An arginine on a helix stood out in the binding site of the bacterial DUF4258 domain-containing protein, a positive charge beside a hydrophobic patch and several acidic residues. The binder was an antibody Fv. Nothing here was made or tested in a laboratory, so all structures and binding effects are predictions.

Target sequence: MTGGDALDEFAFSRHAREEIQRRNIAESEVVAVLRQPEQVVPGHGGLQVYQSRIPVQGKQFLLRLVVNDAVDPAVVVTVYRTSKIDKYWRSE

Starting design: VH: QVQLVQSGAEVRKPGASVKVSCKASGDTSISLIISWVRQAPGQGLEWMGSIVFIFGLTAYAQKFQGRVTITADESTSTAYMELSSLRSEDTAIYYCARSRLRNRYLSSWGKGTLVTVSS VL: DIQMTQSPSTLSASIGDRVTITCRASEGIGNYLAWYQQKPGKAPKLLIYKTSNLASGAPSRFSGSGSGTDFTLTISSLQPDDFATYYCQQDYSDALTFGGGTKLEIK

Structure prediction before any mutation:
Amino acid sequence: MTGGDALDEFAFSRHAREEIQRRNIAESEVVAVLRQPEQVVPGHGGLQVYQSRIPVQGKQFLLRLVVNDAVDPAVVVTVYRTSKIDKYWRSE
Amino acid sequence: QVQLVQSGAEVRKPGASVKVSCKASGDTSISLIISWVRQAPGQGLEWMGSIVFIFGLTAYAQKFQGRVTITADESTSTAYMELSSLRSEDTAIYYCARSRLRNRYLSSWGKGTLVTVSS
Amino acid sequence: DIQMTQSPSTLSASIGDRVTITCRASEGIGNYLAWYQQKPGKAPKLLIYKTSNLASGAPSRFSGSGSGTDFTLTISSLQPDDFATYYCQQDYSDALTFGGGTKLEIK
Repeated sequence: MTGGDALDEFAFSRHAREEIQRRNIAESEVVAVLRQPEQVVPGHGGLQVYQSRIPVQGKQFLLRLVVNDAVDPAVVVTVYRTSKIDKYWRSE
Repeated sequence: QVQLVQSGAEVRKPGASVKVSCKASGDTSISLIISWVRQAPGQGLEWMGSIVFIFGLTAYAQKFQGRVTITADESTSTAYMELSSLRSEDTAIYYCARSRLRNRYLSSWGKGTLVTVSS
Repeated sequence: DIQMTQSPSTLSASIGDRVTITCRASEGIGNYLAWYQQKPGKAPKLLIYKTSNLASGAPSRFSGSGSGTDFTLTISSLQPDDFATYYCQQDYSDALTFGGGTKLEIK
């Protein structure tokens, strides 16, 4: 009966924090995607990717948060934004 | 298992400011989000604002916008709430509470800080 | 800000009664609703989160239901320990808001 409480806890790696700054990614959008991702898809190496489309100056991008949820708390490993939405977007 | 320890009671005159602290202890390896909620005598709960520690991202209730400032010091795991231009109506118990990142329900609460505003 | 309307403001009930408290949001909030219990002189305590999930340590006689704009907290069989004030709260938006509270008097 432990479920959802552990999944609501997240940490950010030093690398993820550096990438948010370096890539000039809006921190509010990172929190929003982590809070309510449009999709959670498998990533490289058994990681999960929390992703949502976000508008940037009228153009859609995919904000991708690479998460290790095999640990408690789960860890955001890296964050990046891409215009190549179709490459990563999971169709129903 | 995050415990919240608040600073002690304060007495202020109208027009002054007050700053209340909230120190998180226990398992603080997780991202901290602290909300401030006040309760005037005999009244209900009133959310004032919240802060996401690692980013310093704040949200404020419209009623308090311009009078409240919420800050955080991640290195000491401490949040602060400063309320300016105090009025007698600001007499209340001020609680800090911890929310989770994905869902902002308030899972752990401090014991409250009484702020009394009187001439 | 999303307004939360809670009713009734005061409720008197006997030990063993089934008690229902309602909460209405001014716009749809999905299932992002929590309930808190507050006893006199104490901080509030989380009781229900995400509409229907019991918080750790909450008695099983408490249940929550609803969706969208209309929500209920139910106590299936009132106990002496349930004398308290109950608050609903939405966490759908960045600006959290509480209902006005329901004071439960056991009689």

The prefixes H: and L: mark the antibody's heavy and light chains, each numbered sequentially, and unprefixed residues belong to the target. That arginine, Arg35, lay near the hydrophobic Phe10, Phe12, Val31 and Leu34, with Asp5, Asp8 and Glu9 alongside. The starting design served as the first lead.

## Candidate 1: H:L101F

The CDR-H3 mutation H:L101F improved predicted binding. H:Leu101 had rested against Phe10, Val31 and Leu34. Phenylalanine kept all three, reached Phe12 and gained a backbone hydrogen bond with Asp8. The larger ring probably filled the hydrophobic patch more fully, and this candidate became the current lead.

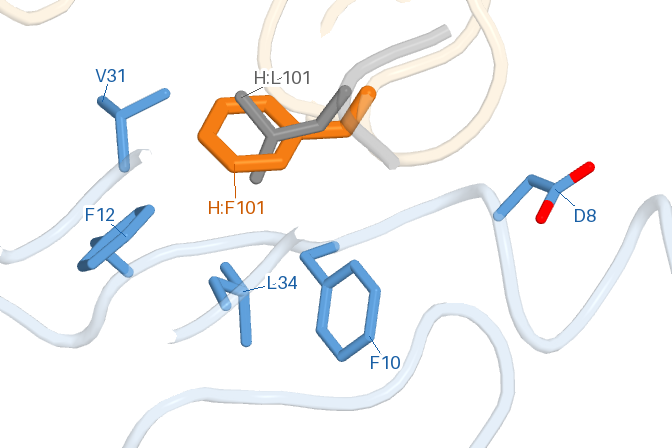
H:L101F with Asp8, Phe10, Phe12, Val31 and Leu34, showing the old side chain in gray, the new in orange and target residues in blue. Only one of the repeated predictions is pictured each time, with dashes for its possible hydrogen bonds; only those that persist from model to model count as bonds in the text.

## Candidate 2: H:S29Y and H:F55P

Combining H:S29Y with H:F55P gave a far poorer predicted binder, which could not be placed reliably on the target. H:Ser29 in CDR-H1 had only grazed Ala11 and Pro73, whereas H:Phe55 in CDR-H2 had contacted Phe12, Ile20, Glu27, Val30 and Val31. Exchanging that ring for a small, rigid proline was the likelier cause, although the mutations were not separated.

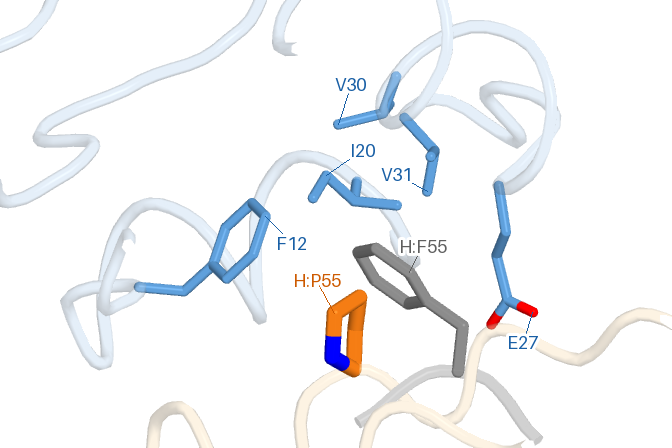
H:F55P with Phe12, Ile20, Glu27, Val30 and Val31.

## Candidate 3: H:I30T and H:I54L

With H:I30T and H:I54L, predicted binding fell sharply. H:Thr30 still touched Glu9 and Pro73, and H:Leu54 still touched Phe12 and Arg17, as the isoleucines had. Farther away, hydrogen bonds from L:Tyr32 to Gln36 and from the L:Tyr92 backbone to Arg35 disappeared. The local contacts did not explain so large a drop.

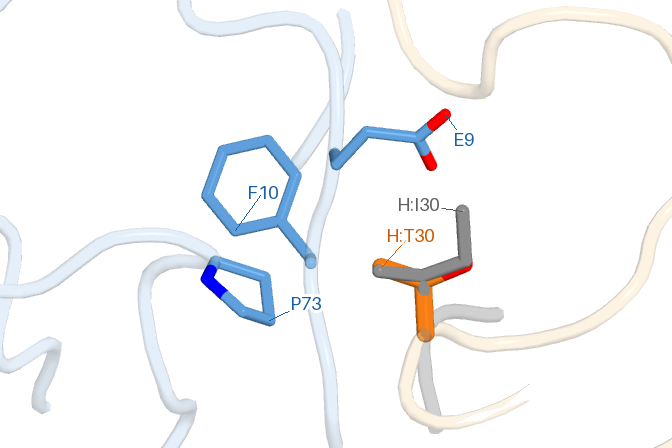
H:I30T with Glu9, Phe10 and Pro73.

## Candidate 4: H:S29F

On its own, H:S29F greatly reduced predicted binding. The serine had brushed Ala11 and Pro73, but the phenylalanine found no stable partner. H:Ile54 lost Arg17, while H:Arg102 lost a backbone hydrogen bond with Asp8 and H:Asn103 stopped packing against it. These scattered losses suggested a shifted pose, for reasons that remained unclear.

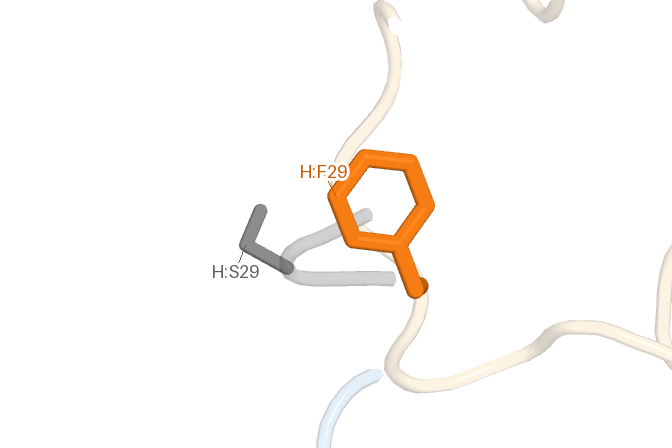
H:S29F, with the old binder laid onto the new pose and no target residue close enough to draw.

## Candidate 5: H:L57R and H:R100S

The pair H:L57R and H:R100S made a much poorer predicted binder. In CDR-H2, H:Arg57 kept the leucine's contact with Ser28 but lost Val31. In CDR-H3, H:Arg100 had formed salt bridges with Asp5 and Glu9, whereas the short, neutral serine only touched Asp8. The loss of either hydrophobic packing or charge pairing could have been responsible.

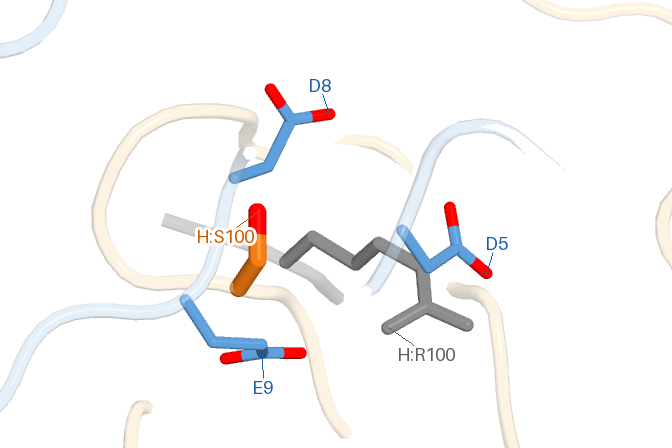
H:R100S with Asp5, Asp8 and Glu9.

## Candidate 6: L:Y32R

The CDR-L1 mutation L:Y32R left predicted binding essentially unchanged. The tyrosine's hydrogen bond to Gln36 vanished, and the arginine made no lasting contact. Arg35 traded backbone hydrogen bonds from H:Arg102, L:Asp91 and L:Tyr92 for a bond and packing with H:Phe101, and H:Arg100 bonded to the Asp5 backbone. Gains and losses apparently balanced, and candidate 1 remained the current lead.

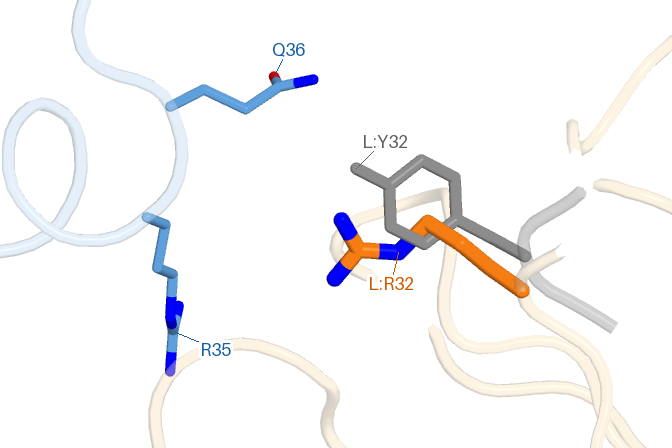
L:Y32R with Arg35 and Gln36.

## Candidate 7: H:Y105N and L:D91T

Predicted binding improved when H:Y105N was paired with L:D91T. H:Tyr105 in CDR-H3 had hydrogen-bonded to Asp5, and the backbone of L:Asp91 in CDR-L3 to Arg35, yet neither replacement held a target contact.

Elsewhere, H:Arg100 gained a salt bridge with Asp8, H:Ser31 reached Phe12, and H:Phe101 exchanged Phe12 for Glu9. Hydrogen bonds from the H:Arg102 backbone to Arg35 and from L:Tyr32 to Gln36 were lost. The benefit may have been indirect, through a resettling of CDR-H3. Both mutations entered the current lead.

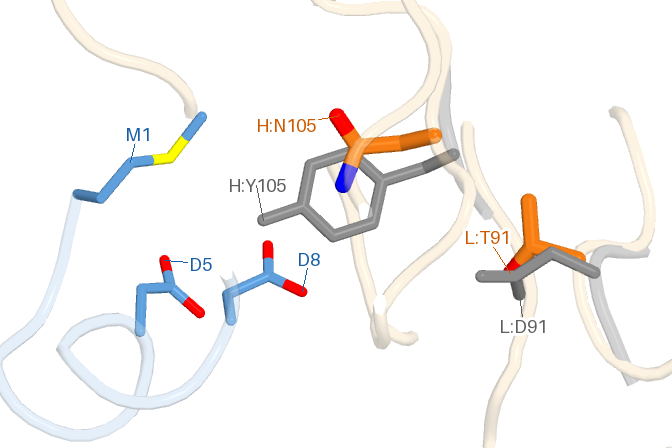
H:Y105N and L:D91T with Met1, Asp5 and Asp8.

## Candidate 8: H:S99E and L:Y32R

Adding H:S99E and L:Y32R produced a better predicted binder. H:Ser99 in CDR-H3 had had no steady partner, but the longer, acidic glutamate formed a salt bridge with Arg35, which gave up its bridge with L:Asp94. L:Tyr32 had by then only skimmed Gln36, and L:Arg32 again made no lasting contact. Since L:Y32R alone had been neutral in the previous lead, the glutamate probably supplied the gain. Both were carried forward.

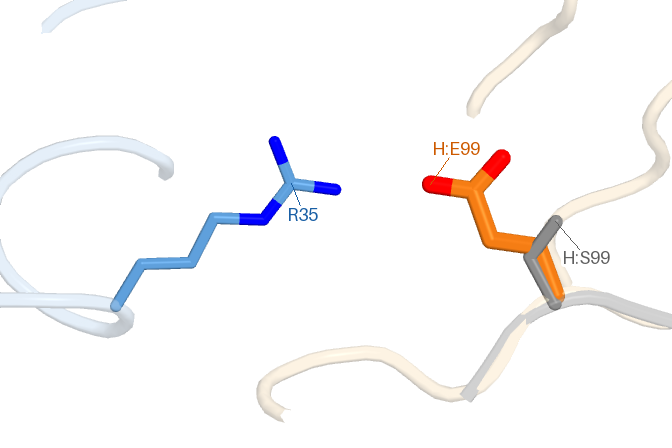
H:S99E with Arg35.

## Candidate 9: H:R102W and H:R104E

Two CDR-H3 mutations, H:R102W and H:R104E, severely reduced predicted binding and left the pose uncertain. H:Arg102 had packed against Asp8 and Phe10, bonding to Asp8 through its backbone and to the backbones of Leu34 and Arg35 through its side chain. Tryptophan would struggle to reproduce that network. H:Arg104 had lain against the like-charged Arg35, so a glutamate looked sensible there, but any benefit was hidden in this pairing.

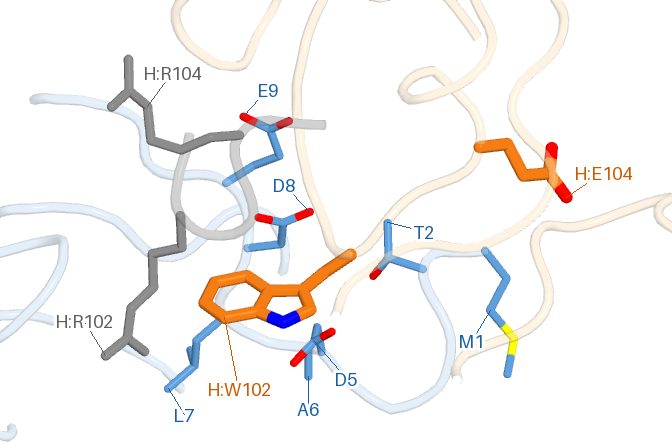
H:R102W and H:R104E laid onto the earlier design's pose, with Met1, Thr2 and the stretch from Asp5 to Glu9.

## Candidate 10: H:F101K and H:R102L

The candidate carrying H:F101K and H:R102L was a far poorer predicted binder. H:Lys101 gained a salt bridge with Glu9 but abandoned Val31 and Leu34. H:Leu102 still packed against Asp8 and Phe10, though it could not donate the arginine's hydrogen bonds to the Leu34 and Arg35 backbones. H:Ser31 also lost a backbone bond with Phe10 and its contact with Phe12. The new charge pair apparently could not offset these losses.

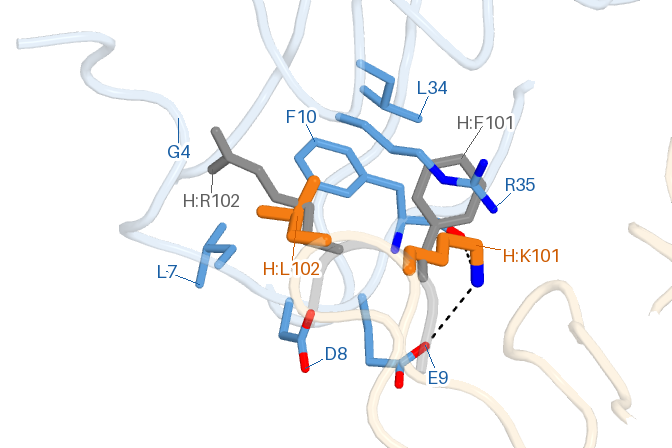
H:F101K and H:R102L with Gly4, Leu7, Asp8, Glu9, Phe10, Leu34 and Arg35.

## Candidate 11: H:L57I and H:F101L

Together, H:L57I and H:F101L reduced predicted binding. H:Ile57 kept Ser28 but touched Glu27 instead of Val31. H:Leu101 retained Phe10 and Leu34 while losing the ring's packing against Glu9, Val31 and Arg35. Both positions thus let go of Val31, and a new contact between H:Arg102 and Leu34 seemed too little to compensate.

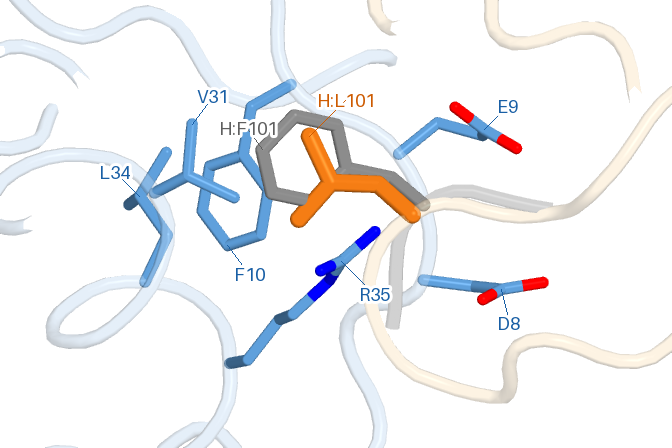
H:F101L with Asp8, Glu9, Phe10, Val31, Leu34 and Arg35.

## Candidate 12: H:S29Y and H:R98K

After H:S29Y and H:R98K, predicted binding was about the same, and neither was kept. H:Tyr29 packed against Ala11 and Pro73, where serine had only grazed Ala11. At the base of CDR-H3, H:Lys98 preserved the arginine's salt bridge with Glu9, while L:Tyr49 gained packing and a hydrogen bond with Asp5. An aromatic ring could therefore fit at H:29 in this setting, so size alone did not account for candidate 4.

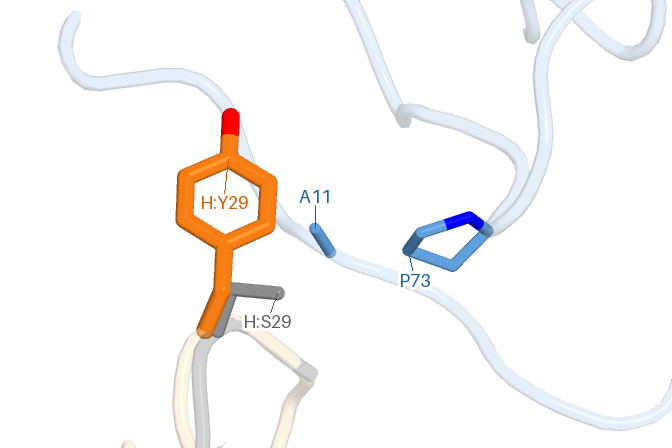
H:S29Y with Ala11 and Pro73.

## Candidate 13: H:F101L and L:N53S

Pairing H:F101L with L:N53S yielded a poorer predicted binder. Position L:53 in CDR-L2 had no steady target contact before or after. H:Leu101 again lost packing against Glu9, Val31 and Arg35, and H:Arg102 gained Leu34 but dropped a backbone bond with Asp8. In line with candidate 1, the smaller side chain at H:101 was the probable cause.

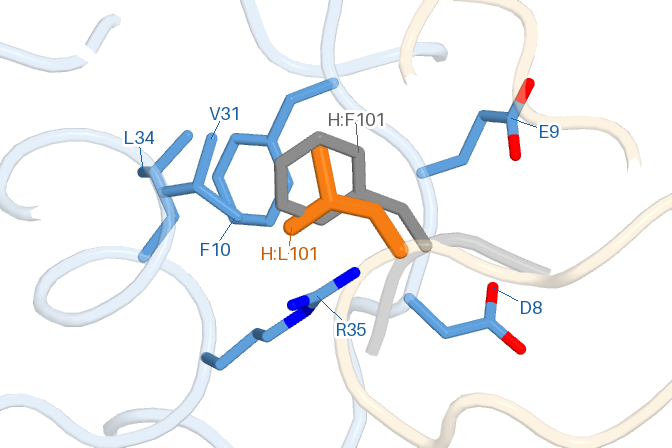
H:F101L with Asp8, Glu9, Phe10, Val31, Leu34 and Arg35.

## Candidate 14: H:I30P and H:R104T

With H:I30P and H:R104T, predicted binding was reduced. H:Thr104 replaced the like-charge contact with a hydrogen bond to Arg35, while H:Pro30 kept Pro73 and moved from Glu9 to Ala11. New contacts appeared with Asp8, Glu9 and Phe10, but H:Ser31 lost Phe12, H:Ile54 lost Arg17 and H:Arg100 stopped packing against Glu9. Proline may have reshaped CDR-H1, though neither mutation could be blamed alone.

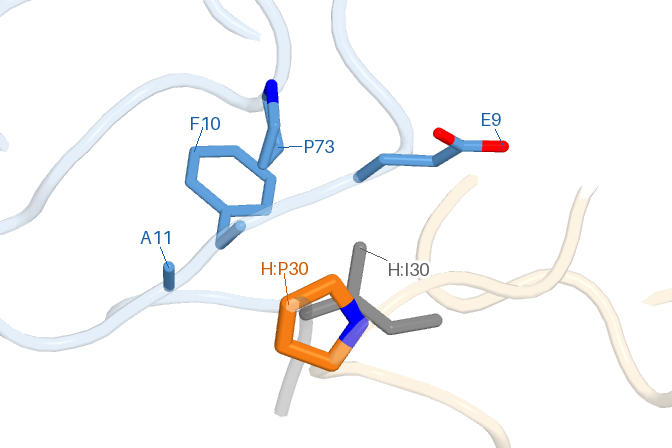
H:I30P with Glu9, Phe10, Ala11 and Pro73.

## Candidate 15: H:E99Y and L:Y49F

The mutations H:E99Y and L:Y49F caused a large drop in predicted binding. The uncharged H:Tyr99 lost the salt bridge and hardly reached Arg35. In the framework, L:Phe49 lacked the hydroxyl that had bonded to the Thr2 backbone. H:Arg104 gained a bond to the Arg35 backbone, but H:Phe101 lost its hydrogen bond to Arg35 and its Glu9 contact, and H:Ser31 left Phe12. Removing either polar group could have mattered.

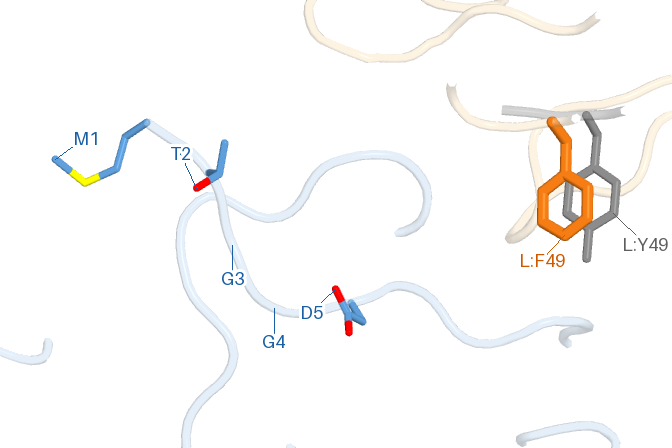
L:Y49F with Met1, Thr2, Gly3, Gly4 and Asp5.

## Candidate 16: H:R104W and L:S56M

Introducing H:R104W and L:S56M gave a much poorer predicted binder. Position L:56 in CDR-L2 made no steady contact with either side chain. H:Trp104 removed the like-charge pairing and packed against Arg35 and Gln36. Although H:Leu57 gained Glu27 and H:Arg102 bonded to Tyr50, H:Phe101 and H:Ser31 lost the same contacts as in candidate 15. The bulky ring may have displaced CDR-H3.

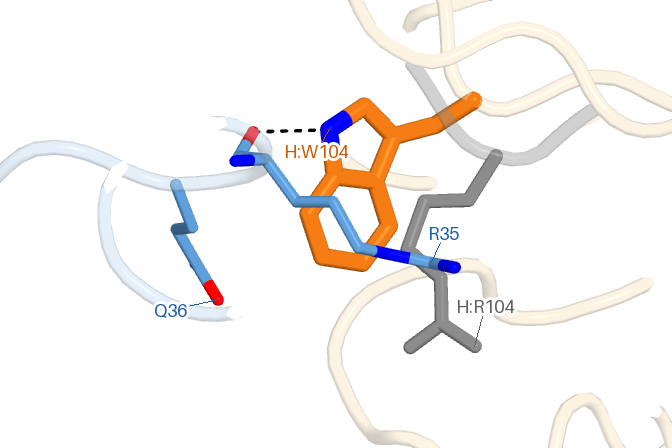
H:R104W with Arg35 and Gln36, the old binder laid onto the new pose.

## What the predictions favored

Candidate 8 was the best design overall, a far better predicted binder than the start, with a confidently modelled interface. It carried H:S99E, H:L101F, H:Y105N, L:Y32R and L:D91T.

Final design: VH: QVQLVQSGAEVRKPGASVKVSCKASGDTSISLIISWVRQAPGQGLEWMGSIVFIFGLTAYAQKFQGRVTITADESTSTAYMELSSLRSEDTAIYYCARERFRNRNLSSWGKGTLVTVSS VL: DIQMTQSPSTLSASIGDRVTITCRASEGIGNRLAWYQQKPGKAPKLLIYKTSNLASGAPSRFSGSGSGTDFTLTISSLQPDDFATYYCQQTYSDALTFGGGTKLEIK

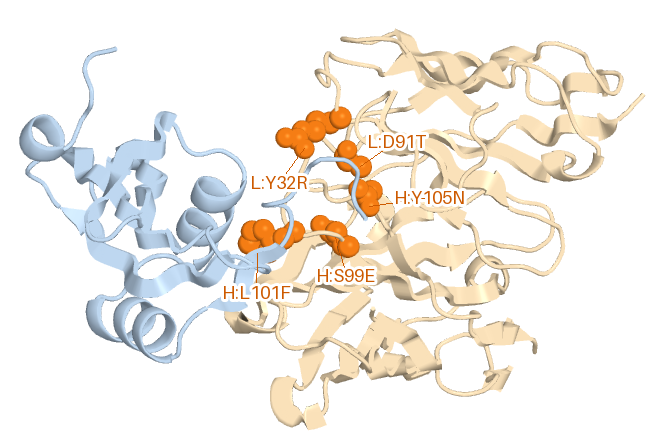
The whole final complex, with the target in pale blue, the binder in pale orange and side chains that differ from the start as orange spheres.

The predictions favored hydrophobic coverage of Phe10, Phe12, Val31 and Leu34. The clearest preference was phenylalanine over leucine at H:101, with H:Ile54, H:Phe55 and H:Leu57 covering the adjoining surface. Beside them, H:Ile30 rested on Pro73 and H:Ser31 hydrogen-bonded to the Phe10 backbone.

Around that core, the models favored complementary charges: glutamate at H:99 for Arg35, arginine at H:100 for Asp8 and Glu9, and arginine or lysine at H:98 for Glu9. H:Glu74 paired with Arg17 and L:Lys50 with Asp5, though neither was varied. H:Arg102 and L:Tyr49 supplied hydrogen bonds to the target backbone.

Changes to avoid, judged mostly from paired mutations, were proline at H:30 or H:55, phenylalanine at H:29, lysine at H:101, and loss of the side chains at H:99, H:100 or H:102. Even H:Arg104 appeared worth keeping despite its like-charged neighbor, since every candidate that replaced it was a poorer predicted binder.